The surface this binder covered was a patch of loops and strands, edged by a bit of helix, where charged side chains lay beside a few aromatic rings. It belonged to a nuclear transport factor 2 family protein from Nocardiopsaceae. Every structure and effect on binding here was modeled, and none was tested experimentally.

The target's sequence was: MTVEKEAGPRLDVDTLRHAVEDRDSEAMLSLFTEDAEYELINRNAPPGSPHALHGREEIGAAVRDVFSRDMTHELVSVVIEEDHAAYEELCTYPDGSRVLAIAMLDLTDGRIASCRTIEAWDE

The starting minibinder, our first lead, was: GYEPIDAYAIYQLPGIYSFLRIPVKVKGNDYAIKYALDKEGNVLAVAVLRRVDGKVVNKRAVKLDEPLTEEEAREIAEELIEEIEEELQ

Predicted complex (target, then binder):
């Protein structure tokens, strides 16, 4: 008889939803490992030259910048696996401009060790 | 002063709090002026976008060396529109 390994912790979706929708930068950062890698791909940062951030300090600066802006944030969809997750986020400025982002996550003990985000926005 | 930037770069400039879009029609062409605003409502960057059938066909953007009022930024936006109009000739 094989004893099944207990599932490791998964991404804390309740914290993710709160962090995103209430723009809580500290809650968002609590989801990352200390030395997490973050990569943003968009029209300004194509796959051959992505915008890369290393560690919680750099990621924190970017998160605080985005969460300080006059956007609403909606966590549209989340898919959770033991070692991976993905989520879709829609942000809207008061002028109706939207930013749509999809993040692919690699997890270590339920925390984000690697994040690759692809985003598109209205002009 | 000010300097040209890629219109998409305005979304990632430091200090931006929000955006303001102002539709304008010039010589039958549909433009939108887009201001990137700081928390105090001053303009940090100006973009102008010309749309045809819902698609952006021409665009210009500048980053401002110092924050400007909307009135001051409007003069820059009008200069950028004129540049596009000259290209259309």
């Amino acid at each position: 008889m094989t004893v099944e390994k207990e599932a490791g912790p998964r991404l804390d979706v309740d914290t993710l939803r709160h962090a995103v929708e209430d723009r809580d930068s500290e809650a968002m950062l609590s989801l990352f490992t200390e030395d997490a890698e973050y990569e943003l791909i968009n029209r300004n940062a194509p796959p051959g030259s992505p915008h890369a951030l290393h560690g919680r300090e750099e990621i924190g600066a970017a998160v605080r910048d985005v969460f300080s802006r006059d956007m609403t944030h909606e966590l549209v969809s989340v898919v959770i696996e033991e070692d991976h997750a993905a989520y879709e986020e829609l942000c809207t400025y008061p002028d109706g401009s939207r930013v749509l982002a999809i993040a692919m996550l690699d997890l270590t003990d339920g925390r984000i060790a690697s994040c690759r985000t692809i985003e598109a926005w209205d002009e | 002063g000010y300097e040209p930037i890629d219109a998409y770069a305005i979304y990632q400039l430091p200090g931006i709090y929000s955006f303001l879009r102002i539709p304008v029609k010039v010589k039958g062409n549909d433009y939108a002026i887009k201001y990137a605003l700081d928390k105090e409502g001053n303009v940090l960057a100006v973009a102008v976008l010309r749309r045809v059938d819902g698609k952006v066909v021409n665009k210009r953007a500048v980053k401002l060396d110092e924050p400007l009022t909307e009135e001051e930024a409007r003069e820059i936006a009008e200069e950028l529109i004129e540049e596009i109009e000259e290209e259309l000739q």

We began with Y8L, F19V and R51Q. The binder's Tyr8 had hydrogen-bonded to the target's Arg43 and Glu123 and leaned on Trp121, while its Phe19 touched Tyr93 and its Arg51 bonded to the Glu123 backbone. With these substitutions adopted, predicted binding was far looser. Leu8 lost the hydrogen bonds and Trp121, and Gln51 made no lasting contact, though Val19 still reached Tyr93. Thinner coverage around Glu123 may have contributed.

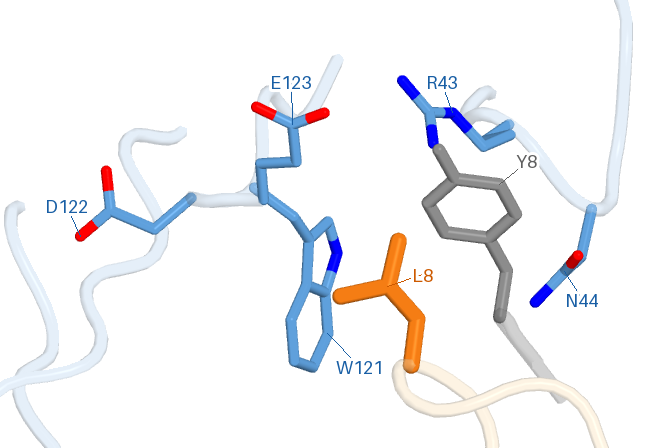
Y8L is shown near the target's Arg43, Trp121 and Glu123, with the old side chain gray, the new one orange and target residues blue. Only one of the repeated predictions is pictured each time, with dashes for its possible hydrogen bonds; the text goes by what most predictions agree on, which may be fewer bonds.

Next came Y17K and K59Y. The binder's Tyr17, on the second strand, had rested against the target's Arg69 and Asp70, and its Lys59 formed a salt bridge with Glu123. Carrying both, the binder made a weaker predicted interaction than the current lead. Lys17 kept a backbone pairing with Asp70 and bonded to Ser68, but Tyr59 found no steady partner, and the binder's Ile16 left Arg69. Either loss could have mattered.

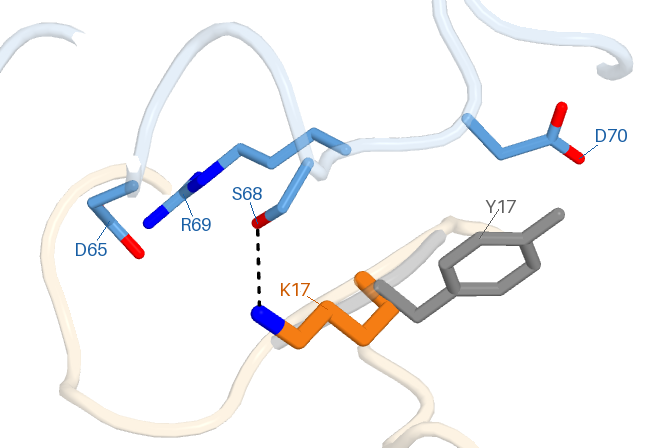
Y17K is shown beside the target's Ser68, Arg69 and Asp70.

Then we had Y11D, Q12D and I16E. The binder's helical Tyr11 had touched the target's Trp121 and bonded to the Asp122 backbone, its Gln12 bonded to Asn44, and its Ile16 touched Arg69. This mutant looked, by prediction, like a far worse binder. It could not be placed reliably. Plausibly, the new carboxylates removed greasy surface and were repelled by an already acidic patch.

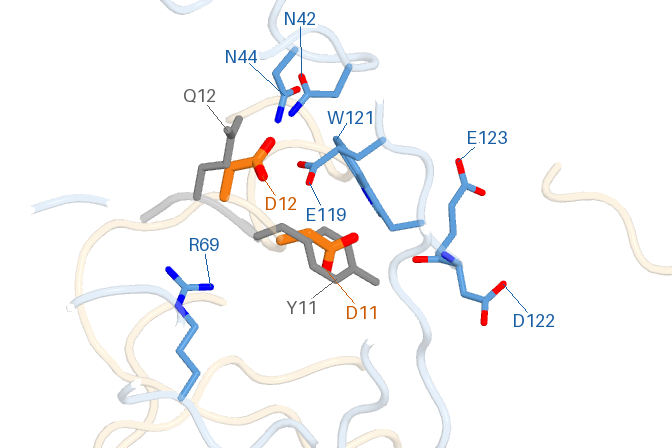
Y11D and Q12D are laid onto the earlier pose, near the target's Asn44, Trp121 and Asp122.

Y8L, Y11A and Q12L together altered the helix face that met the target's Arg43, Asn44 and Trp121. The computed hold on the target was far looser. Neither Leu8 nor Ala11 reached Trp121, and Leu12 touched Asn44 without a hydrogen bond. Uncovering that broad tryptophan ring was a likely cost.

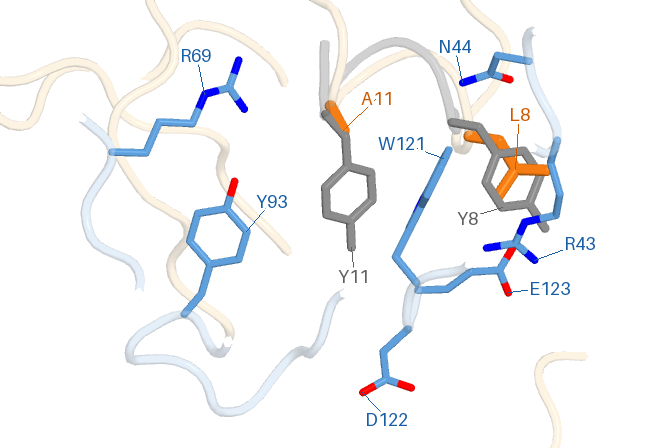
Y8L and Y11A are shown near the target's Arg43, Arg69 and Trp121.

Y17V, F19I and R21Q changed the second strand, where the binder's Tyr17, Phe19 and Arg21 had met the target's Asp70, Tyr93 and Asp95, respectively. The thing to know is that they greatly weakened the predicted interaction. No dependable arrangement emerged, so I could only suspect the loss of aromatic surface and of a positive charge near Asp95.

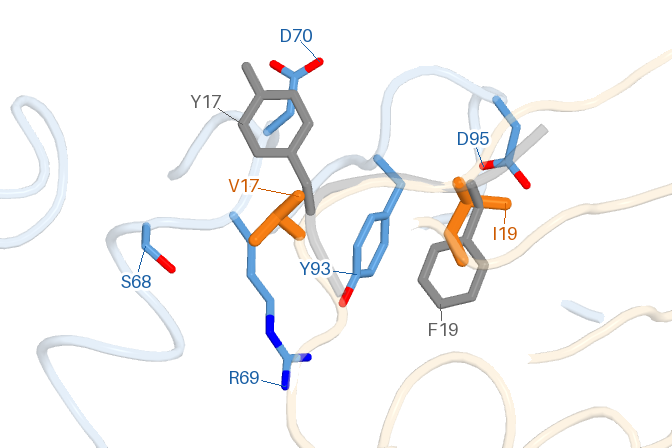
Y17V and F19I are shown with the target's Arg69, Asp70 and Tyr93.

In A9L with F19E, the binder's Ala9 had only grazed the target's Asn44, while its Phe19 had lain against Tyr93. On the modeling, this mutant might well bind far less tightly than the current lead. Its placement was uncertain. Glutamate near Asp95 could have been repelled, although the extra bulk of Leu9 was also suspect.

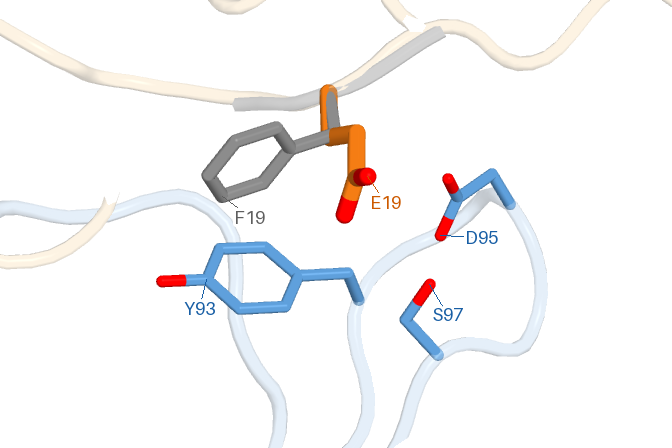
F19E is laid onto the earlier pose, beside the target's Tyr93 and Asp95.

R21K and R51W replaced the binder arginines that touched the target's Asp95 and bonded to the Glu123 backbone, respectively. With these adopted, the binder was expected to bind about as before, and the lead stayed. Lys21 kept Asp95 and picked up a bond to the Glu123 backbone, while Trp51 lay against Glu123. Preserving the charge at 21 and the contact at 51 apparently sufficed.

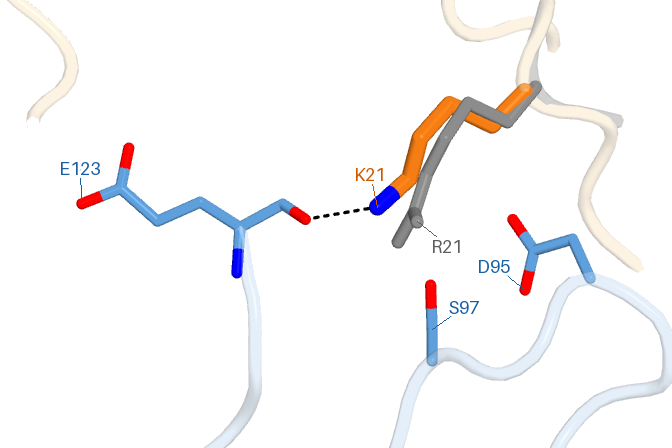
R21K is shown with the target's Asp95, Ser97 and Glu123.

We turned to Y17R, K39H and V56H. Besides Tyr17 at the target's Arg69 and Asp70, these replaced the binder's Lys39, which brushed Ser68, and Val56, which touched Glu123. Carrying them, the binder formed a weaker modeled interaction than the current lead. His39 settled against Ser68 and His56 bonded to Glu123, but Arg17 lacked the Arg69 contact and the binder's Arg51 lost its bond. The gains perhaps failed to cover the losses.

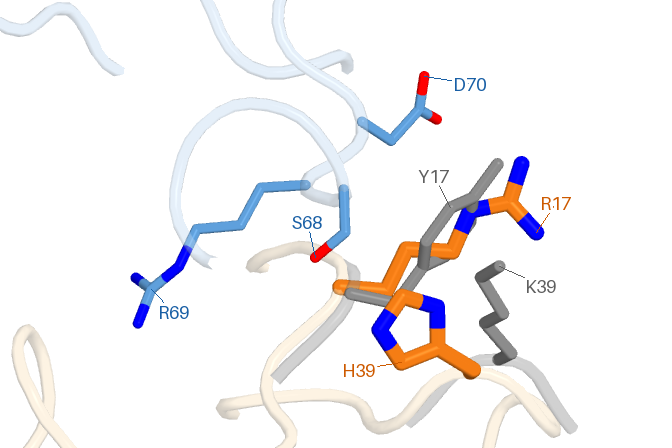
Y17R and K39H are shown near the target's Ser68, Arg69 and Asp70.

Y11W, Q12N and I16Y revisited the binder positions facing the target's Trp121, Asn44 and Arg69. In the calculations, this looked like a much worse binder. No trustworthy complex was found. The larger rings may have crowded the interface, or the shorter amide missed Asn44.

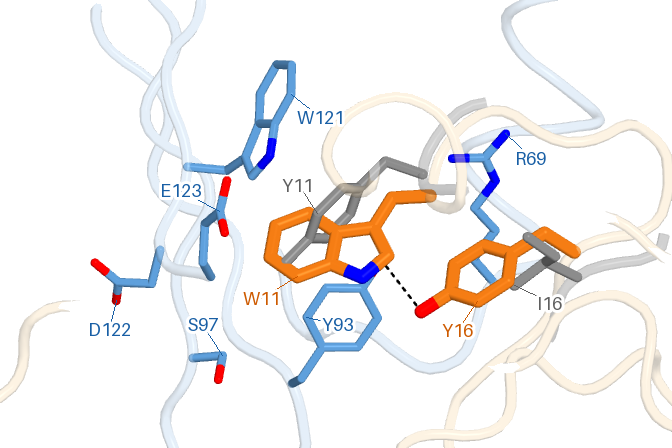
Y11W and I16Y are shown near the target's Arg69, Tyr93 and Trp121.

With Y8R, Y17R and R51L, the binder gave up the tyrosines beside the target's Trp121 and Arg69, and the arginine bonded to Glu123. The predicted effect was a looser hold. Arg8 still touched Arg43 but lost Trp121 and Glu123, Arg17 kept its backbone pairing, and Leu51 made no stable contact. Setting arginine against the target's own Arg43 was probably unhelpful.

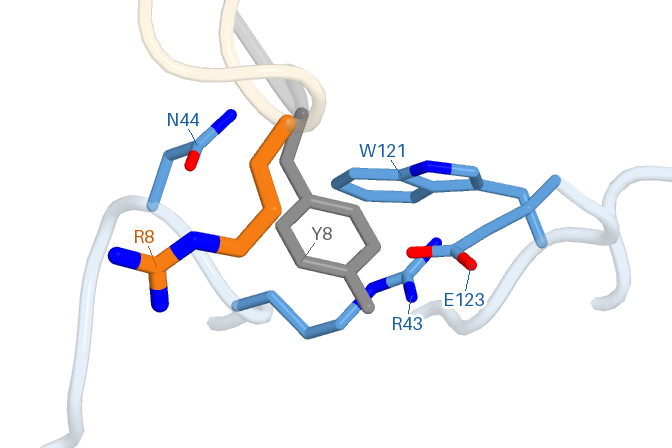
Y8R is shown beside the target's Arg43, Trp121 and Glu123.

L13F, Y17F and F19R involved the binder's Leu13, whose backbone bonded to the target's Arg69, and the rings resting on Asp70 and Tyr93. Together they sharply weakened the computed interaction. The binder's position was unresolved, leaving no contacts to explain why, though arginine may have suited Tyr93 poorly.

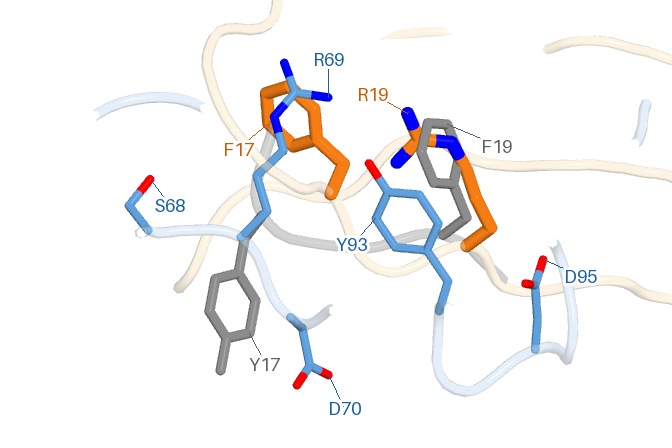
Y17F and F19R are laid onto the earlier pose, near the target's Asp70, Tyr93 and Asp95.

A9L was then paired with K34M. The binder's Ala9 had skimmed the target's Asn44, and its Lys34 had formed a salt bridge with Asp95 and a hydrogen bond with Ser97. This mutant, the prediction suggested, might well bind far less tightly. Leu9 reached Asn44, but Met34 held nothing, even as the binder's Arg21 took up a bridge to Asp95. Losing lysine's charged tip was a plausible cause, though Leu9 again clouded the comparison.

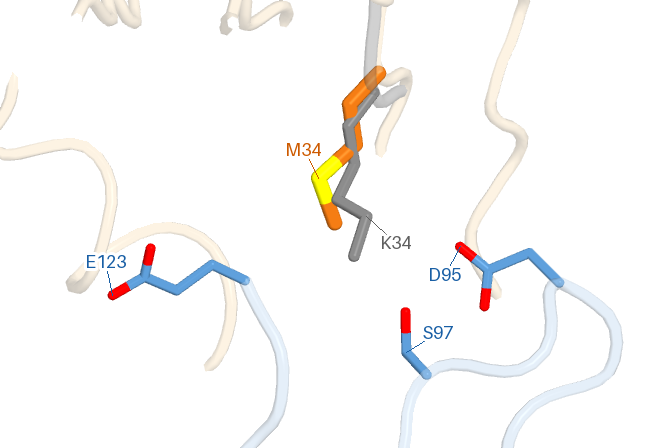
K34M is shown with the target's Asp95, Ser97 and Glu123.

I5A and Y8L combined the binder's Ile5, which had no regular partner, with its Tyr8, beside the target's Arg43, Trp121 and Glu123. Once they were adopted, predicted binding stayed about the same, and the lead was kept. Ala5 remained uninvolved, and this time Leu8 touched all those target residues. Tyrosine's hydroxyl thus seemed dispensable, so the earlier Y8L setbacks probably owed much to the accompanying substitutions.

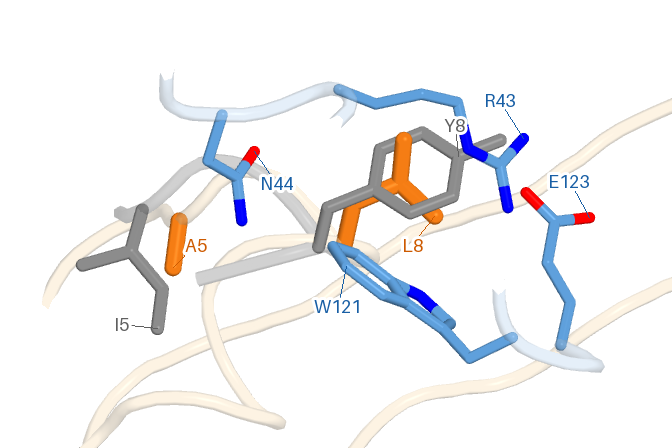
Y8L and I5A are shown with the target's Arg43, Trp121 and Glu123.

Y11L and I16K replaced the binder's ring on the target's Trp121 and its isoleucine on Arg69. Carrying these, the binder had a far weaker predicted interaction than the current lead. The model could not settle on a complex. Leucine could not supply tyrosine's bond to Asp122, and Lys16 may have been repelled by Arg69.

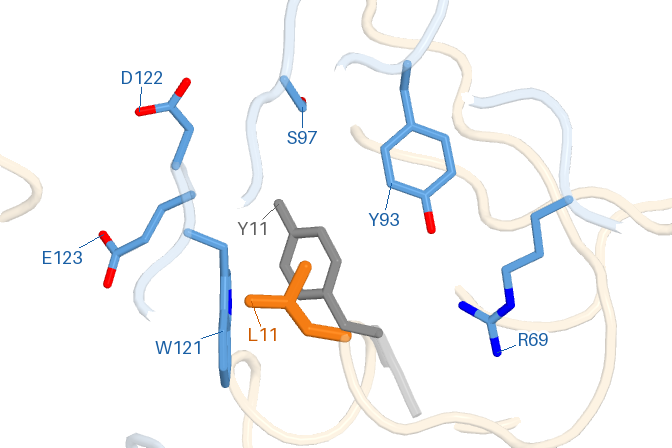
Y11L is laid onto the earlier pose, near the target's Trp121 and Asp122.

Next were I16L, Y17K and G54D. The binder's Ile16 and Tyr17 had both touched the target's Arg69, while its Gly54 had no steady contact. This mutant looked like a better binder in the modeling, and it became the current lead. Leu16 lightly touched Arg69 and Tyr93, Lys17 bonded to Ser68 while keeping its Asp70 pairing, and Asp54 stayed uninvolved. The binder's Tyr11 also gained Val99, its Gln12 reached Trp121, and its Ser18 bonded to Asp70. Since Y17K had also appeared in a weaker mutant, I inferred a better overall fit without crediting any one substitution.

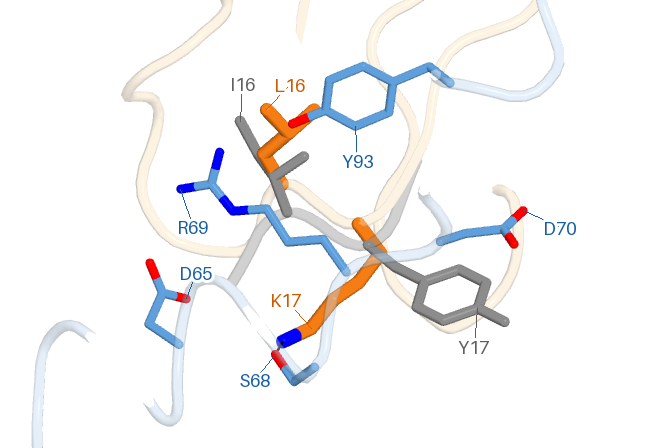
Y17K and I16L are shown near the target's Ser68, Arg69, Asp70 and Tyr93.

Onto that lead went L13I and K59Y. The binder's Leu13 now had no stable contact, and its Lys59 bridged to the target's Glu123 while sitting near the like-charged Arg43. The predicted hold was tighter, and both substitutions were carried forward. Ile13 remained without a partner, while Tyr59 and the binder's Leu49 lay against Glu123, which its Tyr8 released. Relieving repulsion from Arg43 may have helped, but only where tyrosine found a contact, as it had not in the earlier K59Y mutant.

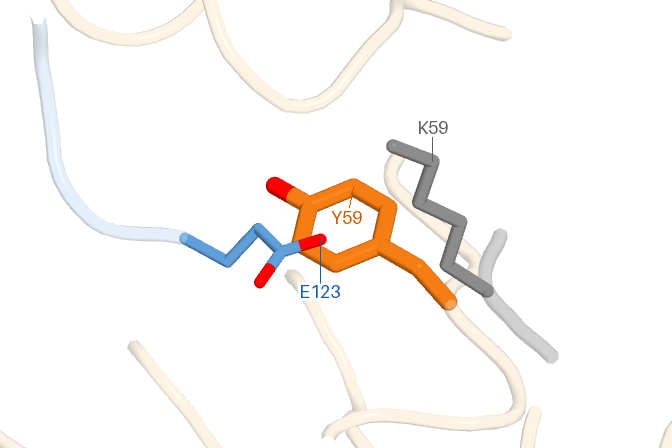
K59Y is shown beside the target's Glu123.

That mutant was the best overall. With L13I, I16L, Y17K, G54D and K59Y, it was predicted to bind far better than the start, in a confidently modeled complex.

Its sequence was: GYEPIDAYAIYQIPGLKSFLRIPVKVKGNDYAIKYALDKEGNVLAVAVLRRVDDKVVNYRAVKLDEPLTEEEAREIAEELIEEIEEELQ

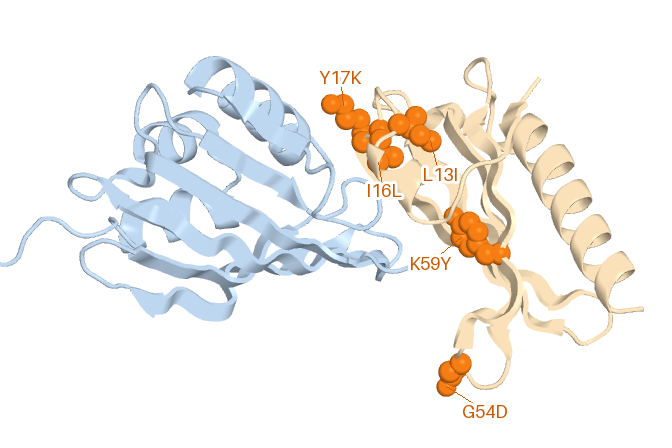
The final complex shows the target in pale blue and the binder in pale orange, with side chains that differ from the start as orange spheres.

So what did this target want? Most substitutions came in groups, so the lessons were inferences. The predictions favored tyrosine at binder position 11, touching the target's Tyr93, Val99 and Trp121, with tyrosine or leucine at 8 and glutamine at 12. They favored an aliphatic residue at 16 beside Arg69, backbone pairing from 17 to Asp70, phenylalanine at 19 against Tyr93, and positive side chains at 21 and 34 near Asp95 and Ser97. Around the target's Glu123, uncharged contacts from 49, 56 and 59 served in the best design. The things to avoid, on these predictions, were replacing Tyr11, putting charge at 16 or 19, enlarging Ala9, and stripping the charge from Lys34.